Student: The target is an AlpA family phage regulatory protein from Nitrobacteraceae: MSTEDPNALIRTTQLRARYGGVSHMWVERRLKDDPTFPRPIYIARLRFWRLGELAAWERDVAARGQPIAA

The starting binder is an antibody Fv: VH: QVQLQESGPGLVKPSQTLSLTCSFSGFSLSTYDTGVGWIRQPSGKGLEWLAHIYVGVSNYYNPSLKSRLTISKDTSKNQVSLKITSVTAADTAVYFCARSGSRASGFDSWGQGTLVTVSS VL: DIQMTQSTSSLSASVGDRVTITCRASQSVNNYLNWYQQKPGKAVKLLIYWANKLQSGVPSRFSGSGSGTDYTLTISSLQQEDFATYFCQQYYRYPLTFGQGTKLEIK

Predicted complex (target, then binder):
Amino acid sequence: MSTEDPNALIRTTQLRARYGGVSHMWVERRLKDDPTFPRPIYIARLRFWRLGELAAWERDVAARGQPIAA
Amino acid sequence: QVQLQESGPGLVKPSQTLSLTCSFSGFSLSTYDTGVGWIRQPSGKGLEWLAHIYVGVSNYYNPSLKSRLTISKDTSKNQVSLKITSVTAADTAVYFCARSGSRASGFDSWGQGTLVTVSS
Amino acid sequence: DIQMTQSTSSLSASVGDRVTITCRASQSVNNYLNWYQQKPGKAVKLLIYWANKLQSGVPSRFSGSGSGTDYTLTISSLQQEDFATYFCQQYYRYPLTFGQGTKLEIK
């Protein structure tokens, strides 16, 4: 069974589901205040996140011992 | 091979607006989740982060310069611009542009910088 | 704002020396810390990211260490081309902030 494709792109709703159903505002707060949170790419006026960047961020957060959804 | 190059006016009079352009190659803001930032250095002093820009999010500014800064992009030309309004002698510095990663991590490629002197 | 302090502004050393440059943050930056090298007339170069990871193309004599508020850059055997100014920078919180720099000079 393959692991997640690090180059796969996901939308905001998929990102929110990935972190246990966090709010849209949670995502906006990360983008506004947290330089460590991955920035999206923008295709045809839609925002996408690269899964490899989200996975890297999750590993960094785990290494510092802080919960992802705070 | 990532390259960035700053261009600016060299000399600006006090109270005017300073305009800088960063032209880059070897990457694109539209196809990568990367950004471009501006950092300055007054003569003999340290580095000060000014702003950076990514596609799809609001721009980021150093609050110490707040409303005086405007960063913008032209993705079709691979250019990023910075404006600083109401300049004083304190804005005399070498200005660098640099690429930043999606997680605002290190500035991993820098231009050589352009000197801007604010003098009457 | 997170203030980054490099307590030594200038440091003299000879080729072959082991050199350590320190950086202190006003609050924990959780390894979100970079080191840069600057030479006059040259583009600034990223050396170390995530406190201890070597950037591609950087010689292995450079290393980073530390945690929390206290970080160090070490050059294990100083070479002629290593005389430069070194800056730390945190990216844990906005605004992004740099240390004031440590100039490494020939003794």

What is the site like?

Tutor: It spans the target's helical L31 to D33, a loop from D34 to P40, strand residues including I41, Y42 and R47, and a helix face bearing E53, W57, D60 and R64. Binder residues are marked VH or VL, and numbering is sequential along each chain, with no antibody scheme. All structures and outcomes here come from prediction rather than experiment.

Student: What does VH Y60I do to the starting design?

Tutor: Computed binding goes down. The tyrosine rests against target L31 and K32 and hydrogen-bonds to R39 and the L31 backbone. Isoleucine, shorter and without a hydroxyl, keeps only the K32 contact, which probably explains the loss, though hydrogen bonds also shift elsewhere. The start remains the parent sequence.

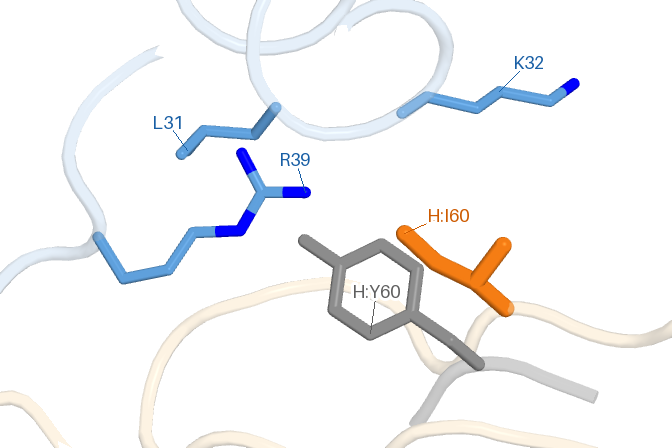
VH Y60I is shown with the old side chain gray, the new one orange, and target L31, K32 and R39 blue. In every panel, a dashed line is a polar contact in that particular model; the discussion ignores those that don't recur across predictions.

Student: What about VH A104S?

Tutor: That design comes out ahead in the prediction and becomes the parent sequence. Both residues sit against target P35 and hydrogen-bond to its backbone, but alanine can do so only through its own main chain. Serine adds a hydroxyl with little bulk, which plausibly suits an exposed loop backbone.

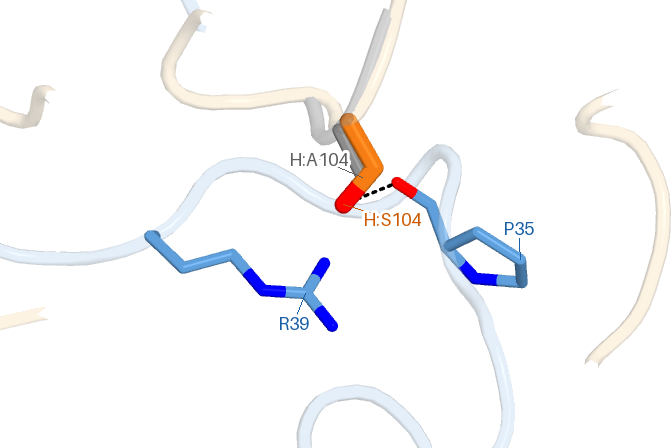
VH A104S is shown with target P35 and R39.

Student: How does VL Y91I fare?

Tutor: The modelled interaction gets weaker, so tyrosine stays. Either residue only grazes target P35 and T36. Around it, VL W50 loses contact with target D60, while the gains include a hydrogen bond from VL Y32 to D60 and a salt bridge from VL R93 to target D34. These contacts don't explain the decline.

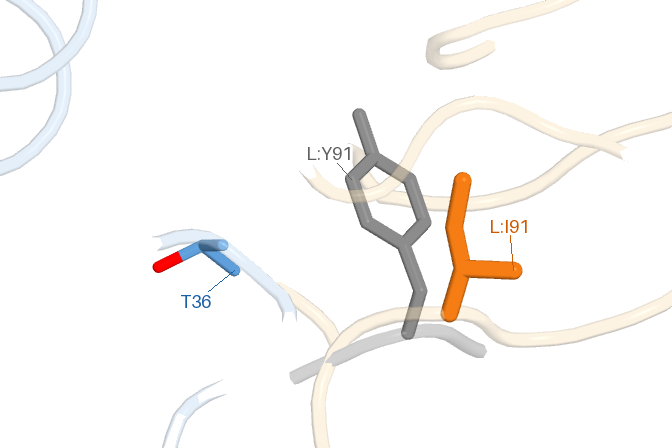
VL Y91I appears beside target T36.

Student: And VH R103L?

Tutor: Computed binding drops sharply. In the parent sequence, this CDR-H3 arginine lies along target T36, P38 and W57 and forms salt bridges with E53 and D60. Leucine cannot pair with those acids, a likely cause, but the variant has no reliable placement to inspect.

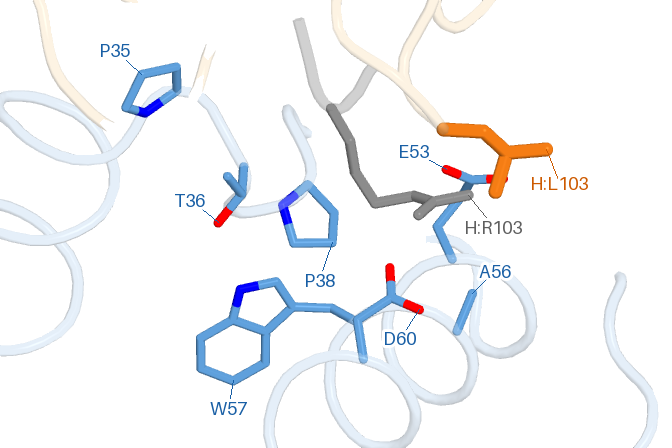
VH R103L is laid onto the parent's pose, near target T36, P38, E53, W57 and D60.

Student: What happens with VH S104K?

Tutor: It falls far behind in the prediction. Serine fits against target P35 and bonds to its backbone, whereas the lysine design cannot be positioned with confidence. A long, charged side chain may simply not fit so close to the loop.

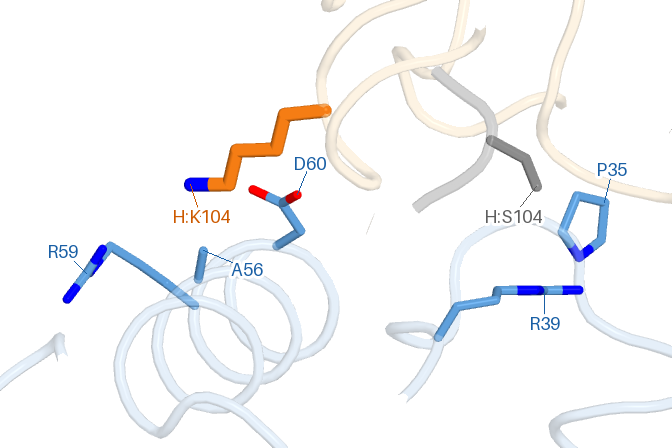
VH S104K is overlaid on the parent's pose, with target P35, R39, A56, R59 and D60.

Student: And VH V55L?

Tutor: The modelled interaction gets stronger, and the substitution is carried forward with VH A104S. In the parent sequence, valine only brushes target P40 and Y42. Leucine settles against Y42, and the neighboring VH G56 backbone gains a hydrogen bond to target R47. The longer hydrophobic side chain seems to reach the aromatic ring better.

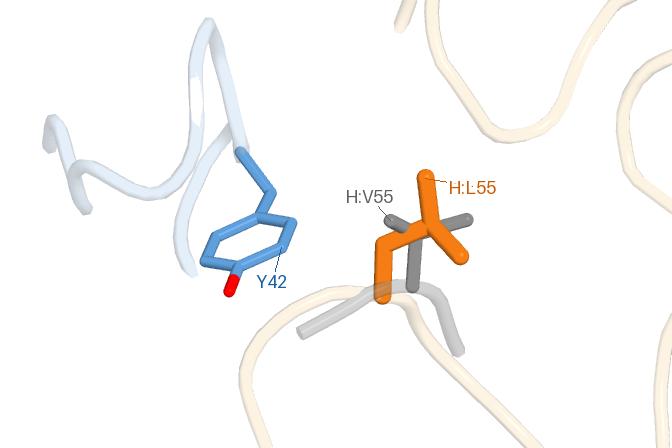
VH V55L is shown beside target Y42.

Student: What does VH S104D give?

Tutor: Computed binding goes down, so serine stays. Aspartate loses the hydrogen bond to the target P35 backbone and hardly meets that residue. VH S102 also loses its packing against target R39, and VH R103 against T36. A carboxylate cannot donate a hydrogen bond as a hydroxyl can, which may loosen this part of CDR-H3.

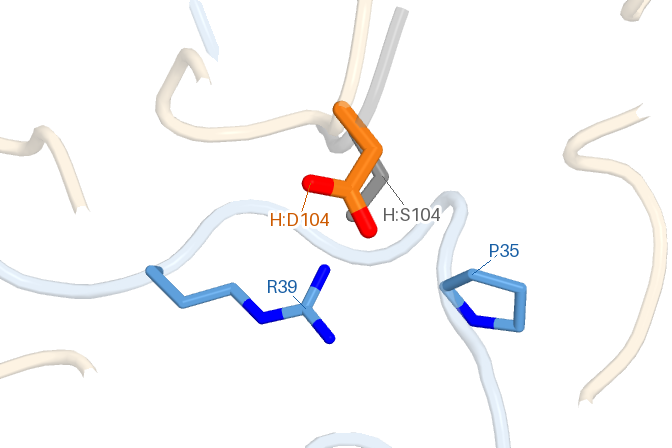
VH S104D appears with target P35 and R39.

Student: How about VH R103S?

Tutor: The modelled interaction gets much weaker. Serine retains contact with target T36 but gives up P38, W57 and the salt bridges to E53 and D60. VH S102 and VH S104 also lose their hydrogen bonds to the backbone of target R39 and P35, suggesting that arginine helps hold its neighbors in place.

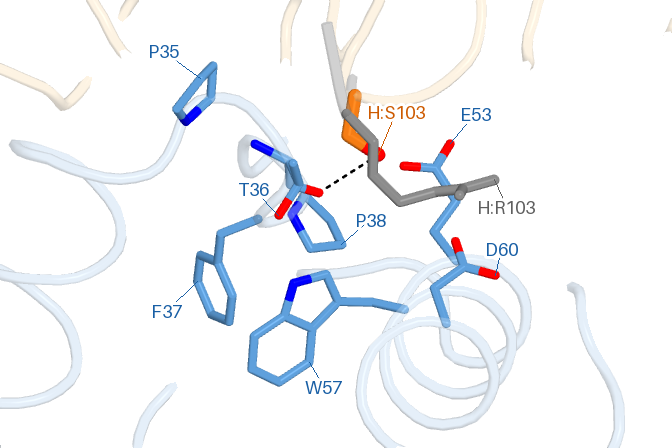
VH R103S is shown among target T36, P38, E53, W57 and D60.

Student: What is the effect of VL L96T?

Tutor: There is a large fall in computed binding. Leucine in CDR-L3 presses against target P35, giving the proline ring a nonpolar partner. Threonine is shorter and more polar, so it may cover the ring poorly, though its modelled arrangement is too uncertain to confirm that.

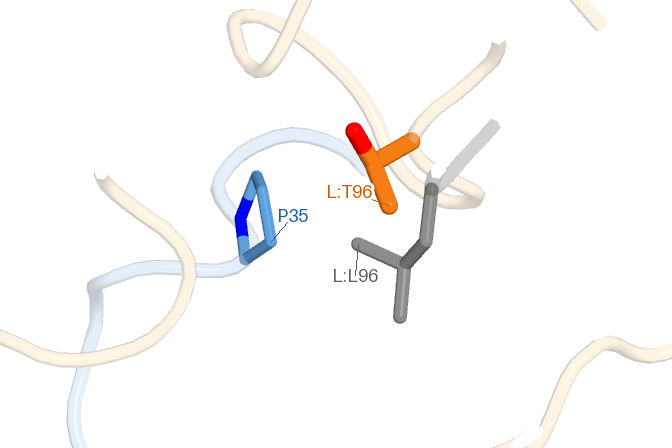
VL L96T appears next to target P35.

Student: And VL R93W?

Tutor: This design comes out far behind in the prediction, with no dependable pose. The arginine only skims target P35, so its direct contacts don't account for the result. Losing a positive charge near target D33 and D34 could matter, as could the bulk of tryptophan.

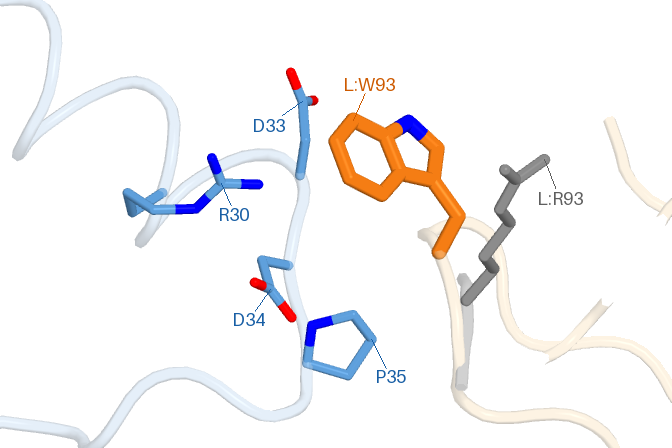
VL R93W is shown with target R30, D33, D34 and P35.

Student: Where does VH R103H land?

Tutor: Far behind the parent sequence in the prediction, and its contacts cannot be read reliably. Histidine is shorter than arginine and mostly uncharged at neutral pH, so it probably cannot bridge target E53 and D60.

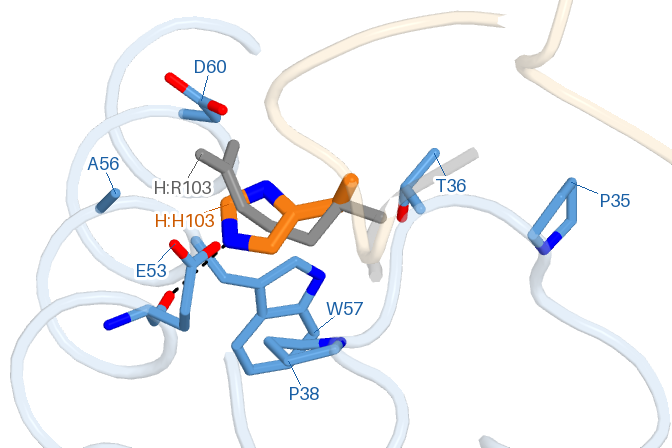
VH R103H appears among target T36, P38, E53, W57 and D60.

Student: What about VH R103F?

Tutor: Computed binding goes down steeply, and the complex has no trustworthy arrangement. An aromatic ring could in principle lie against target P38 or W57, as arginine does, but it offers no charge to the nearby acids. Hydrophobic bulk appears insufficient here.

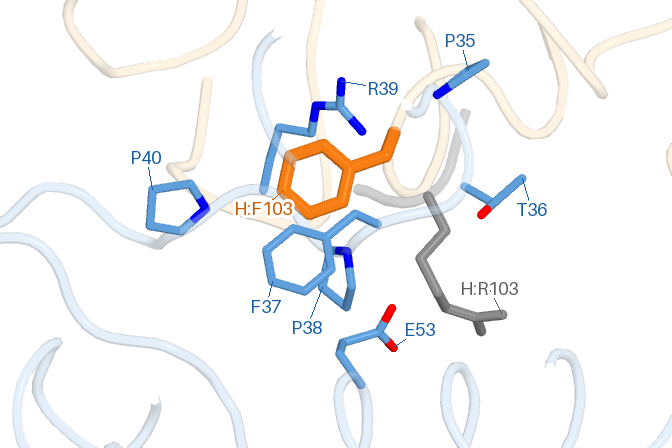
VH R103F is laid onto the parent's pose, with target P35 through P40 and E53.

Student: How does VL Y91L do?

Tutor: The modelled interaction becomes much weaker. Leucine, like tyrosine, makes only glancing contact with target P35 and T36, yet VH S102 loses its packing against target R39 and its hydrogen bond to E53. Since isoleucine also falls behind, the tyrosine may support the neighboring binder loops in a way these aliphatic residues cannot.

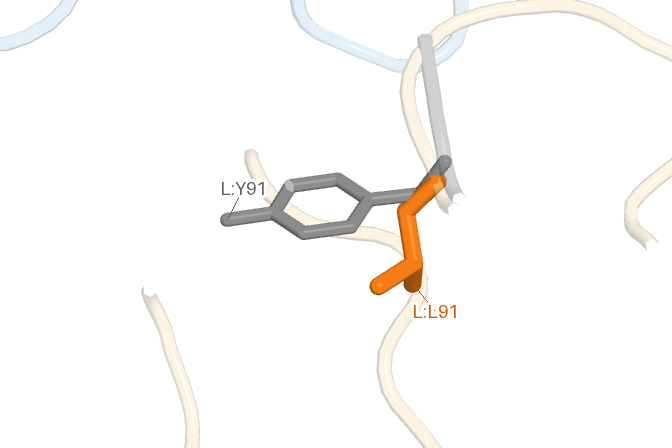
VL Y91L is shown with no target residue close enough to be drawn.

Student: And VH L55Y?

Tutor: It comes out behind in the prediction, so leucine is kept. Tyrosine still lies against target Y42, but the VH G56 backbone trades its hydrogen bond to target R47 for one to Y42. Leucine may be the best size of the three, reaching further than valine without shifting the loop as a ring might.

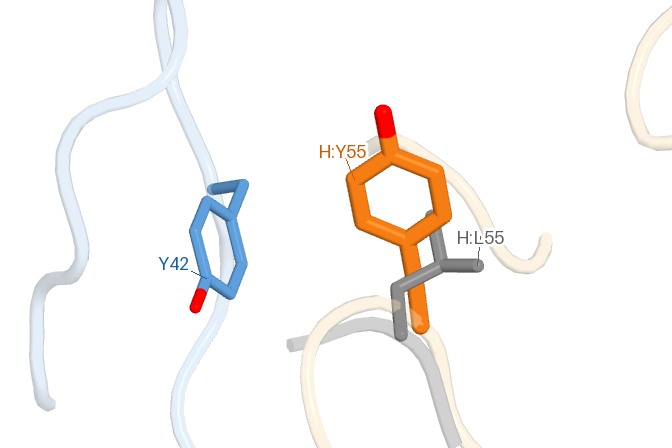
VH L55Y appears beside target Y42.

Student: What comes of VH D33K?

Tutor: Computed binding falls a long way, and the variant's placement is uncertain. The CDR-H1 aspartate touches target I41 and sits near the like-charged E53, so reversing the charge might look helpful. But target R39 and R50 are also close, and R50 forms a salt bridge with this aspartate in the starting design. Those arginines may repel lysine.

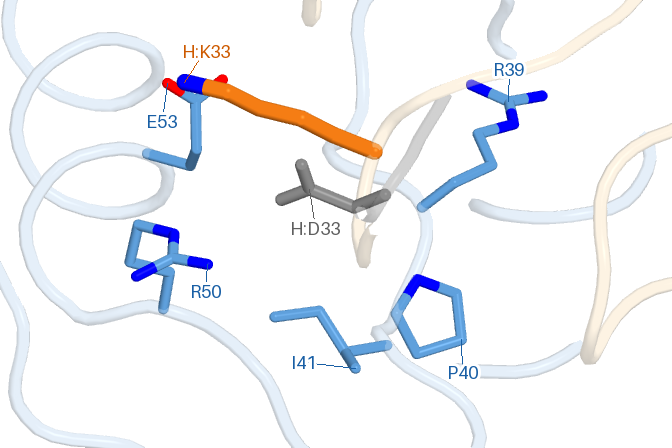
VH D33K is overlaid on the parent's pose, with target R39, P40, I41, R50 and E53.

Student: What about VL Y92G?

Tutor: Computed binding goes up, and this design becomes the parent sequence. Tyrosine leans on target R64, while glycine gives that up and only brushes P35 and T36. The contacts don't explain the gain. Glycine might let CDR-L3 adopt a more comfortable backbone shape, but that is conjecture.

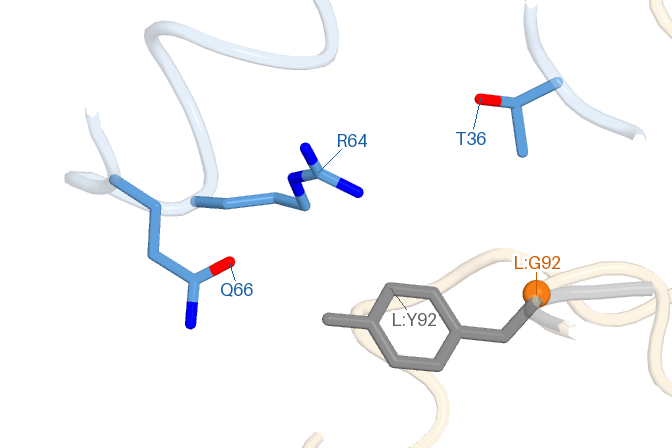
VL Y92G is shown with target T36, R64 and Q66.

Student: How does VH V57M turn out?

Tutor: The modelled interaction gets far weaker, so valine stays. Methionine keeps valine's contacts with target L31 and P40 and adds R39, but the VH G56 backbone loses its hydrogen bond to target R47. The longer side chain may push CDR-H2 out of position, so touching more of the target need not help.

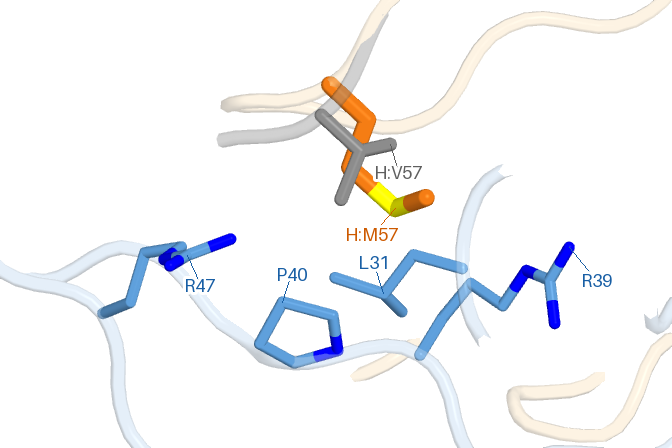
VH V57M appears with target L31, R39, P40 and R47.

Student: And VH R103P?

Tutor: It comes out far behind in the prediction, without a credible binding geometry. Proline has neither arginine's charge for target E53 and D60 nor its reach toward W57, and it may also constrain the CDR-H3 backbone. The large loss with every replacement here points to a need for both length and positive charge.

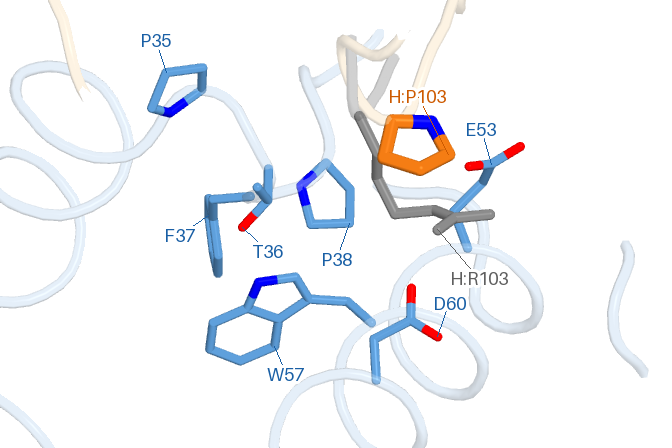
VH R103P is shown among target T36, P38, E53, W57 and D60.

Student: Which design is best overall?

Tutor: The one carrying VH A104S + VH V55L + VL Y92G, which comes out far ahead of the start in the prediction and has a confidently modelled interface. Its sequence is: VH: QVQLQESGPGLVKPSQTLSLTCSFSGFSLSTYDTGVGWIRQPSGKGLEWLAHIYLGVSNYYNPSLKSRLTISKDTSKNQVSLKITSVTAADTAVYFCARSGSRSSGFDSWGQGTLVTVSS VL: DIQMTQSTSSLSASVGDRVTITCRASQSVNNYLNWYQQKPGKAVKLLIYWANKLQSGVPSRFSGSGSGTDYTLTISSLQQEDFATYFCQQYGRYPLTFGQGTKLEIK

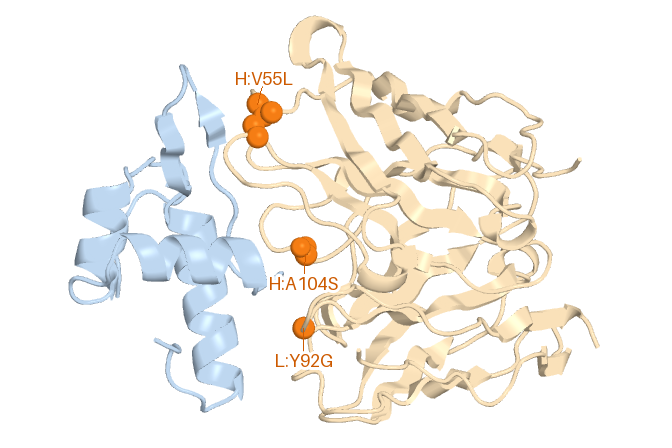
The whole final complex is shown with the target pale blue, the binder pale orange, and the side chains that differ from the start as orange spheres.

Student: So what does this target want from a binder?

Tutor: The predictions favor an interface centered on CDR-H3. Arginine at VH 103 lies along target T36, P38 and W57 while pairing with E53 and D60. On either side, serines at VH 102 and VH 104 hydrogen-bond to the backbone of the target's loop. At VH 104, a small hydroxyl is preferred to alanine, aspartate or lysine. Leucine at VL 96 supplies a nonpolar surface for target P35.

In CDR-H2, the predictions favor closely matched sizes: leucine at VH 55 against target Y42, compact valine at VH 57 against L31 and P40, and tyrosine at VH 60 for both packing and hydrogen bonding. The preferred residues at VH 55 and VH 57 also leave the VH G56 backbone bonded to target R47. In CDR-L3, glycine is favored over tyrosine at VL 92, for reasons that remain unclear.

The predictions argue against replacing VH R103, putting lysine at VH 33, adding charge at VH 104, shrinking VL L96 to a polar residue, or enlarging VH L55 and VH V57. They also favor keeping VL Y91 and VL R93, since a residue with little direct contact can still matter greatly to computed binding.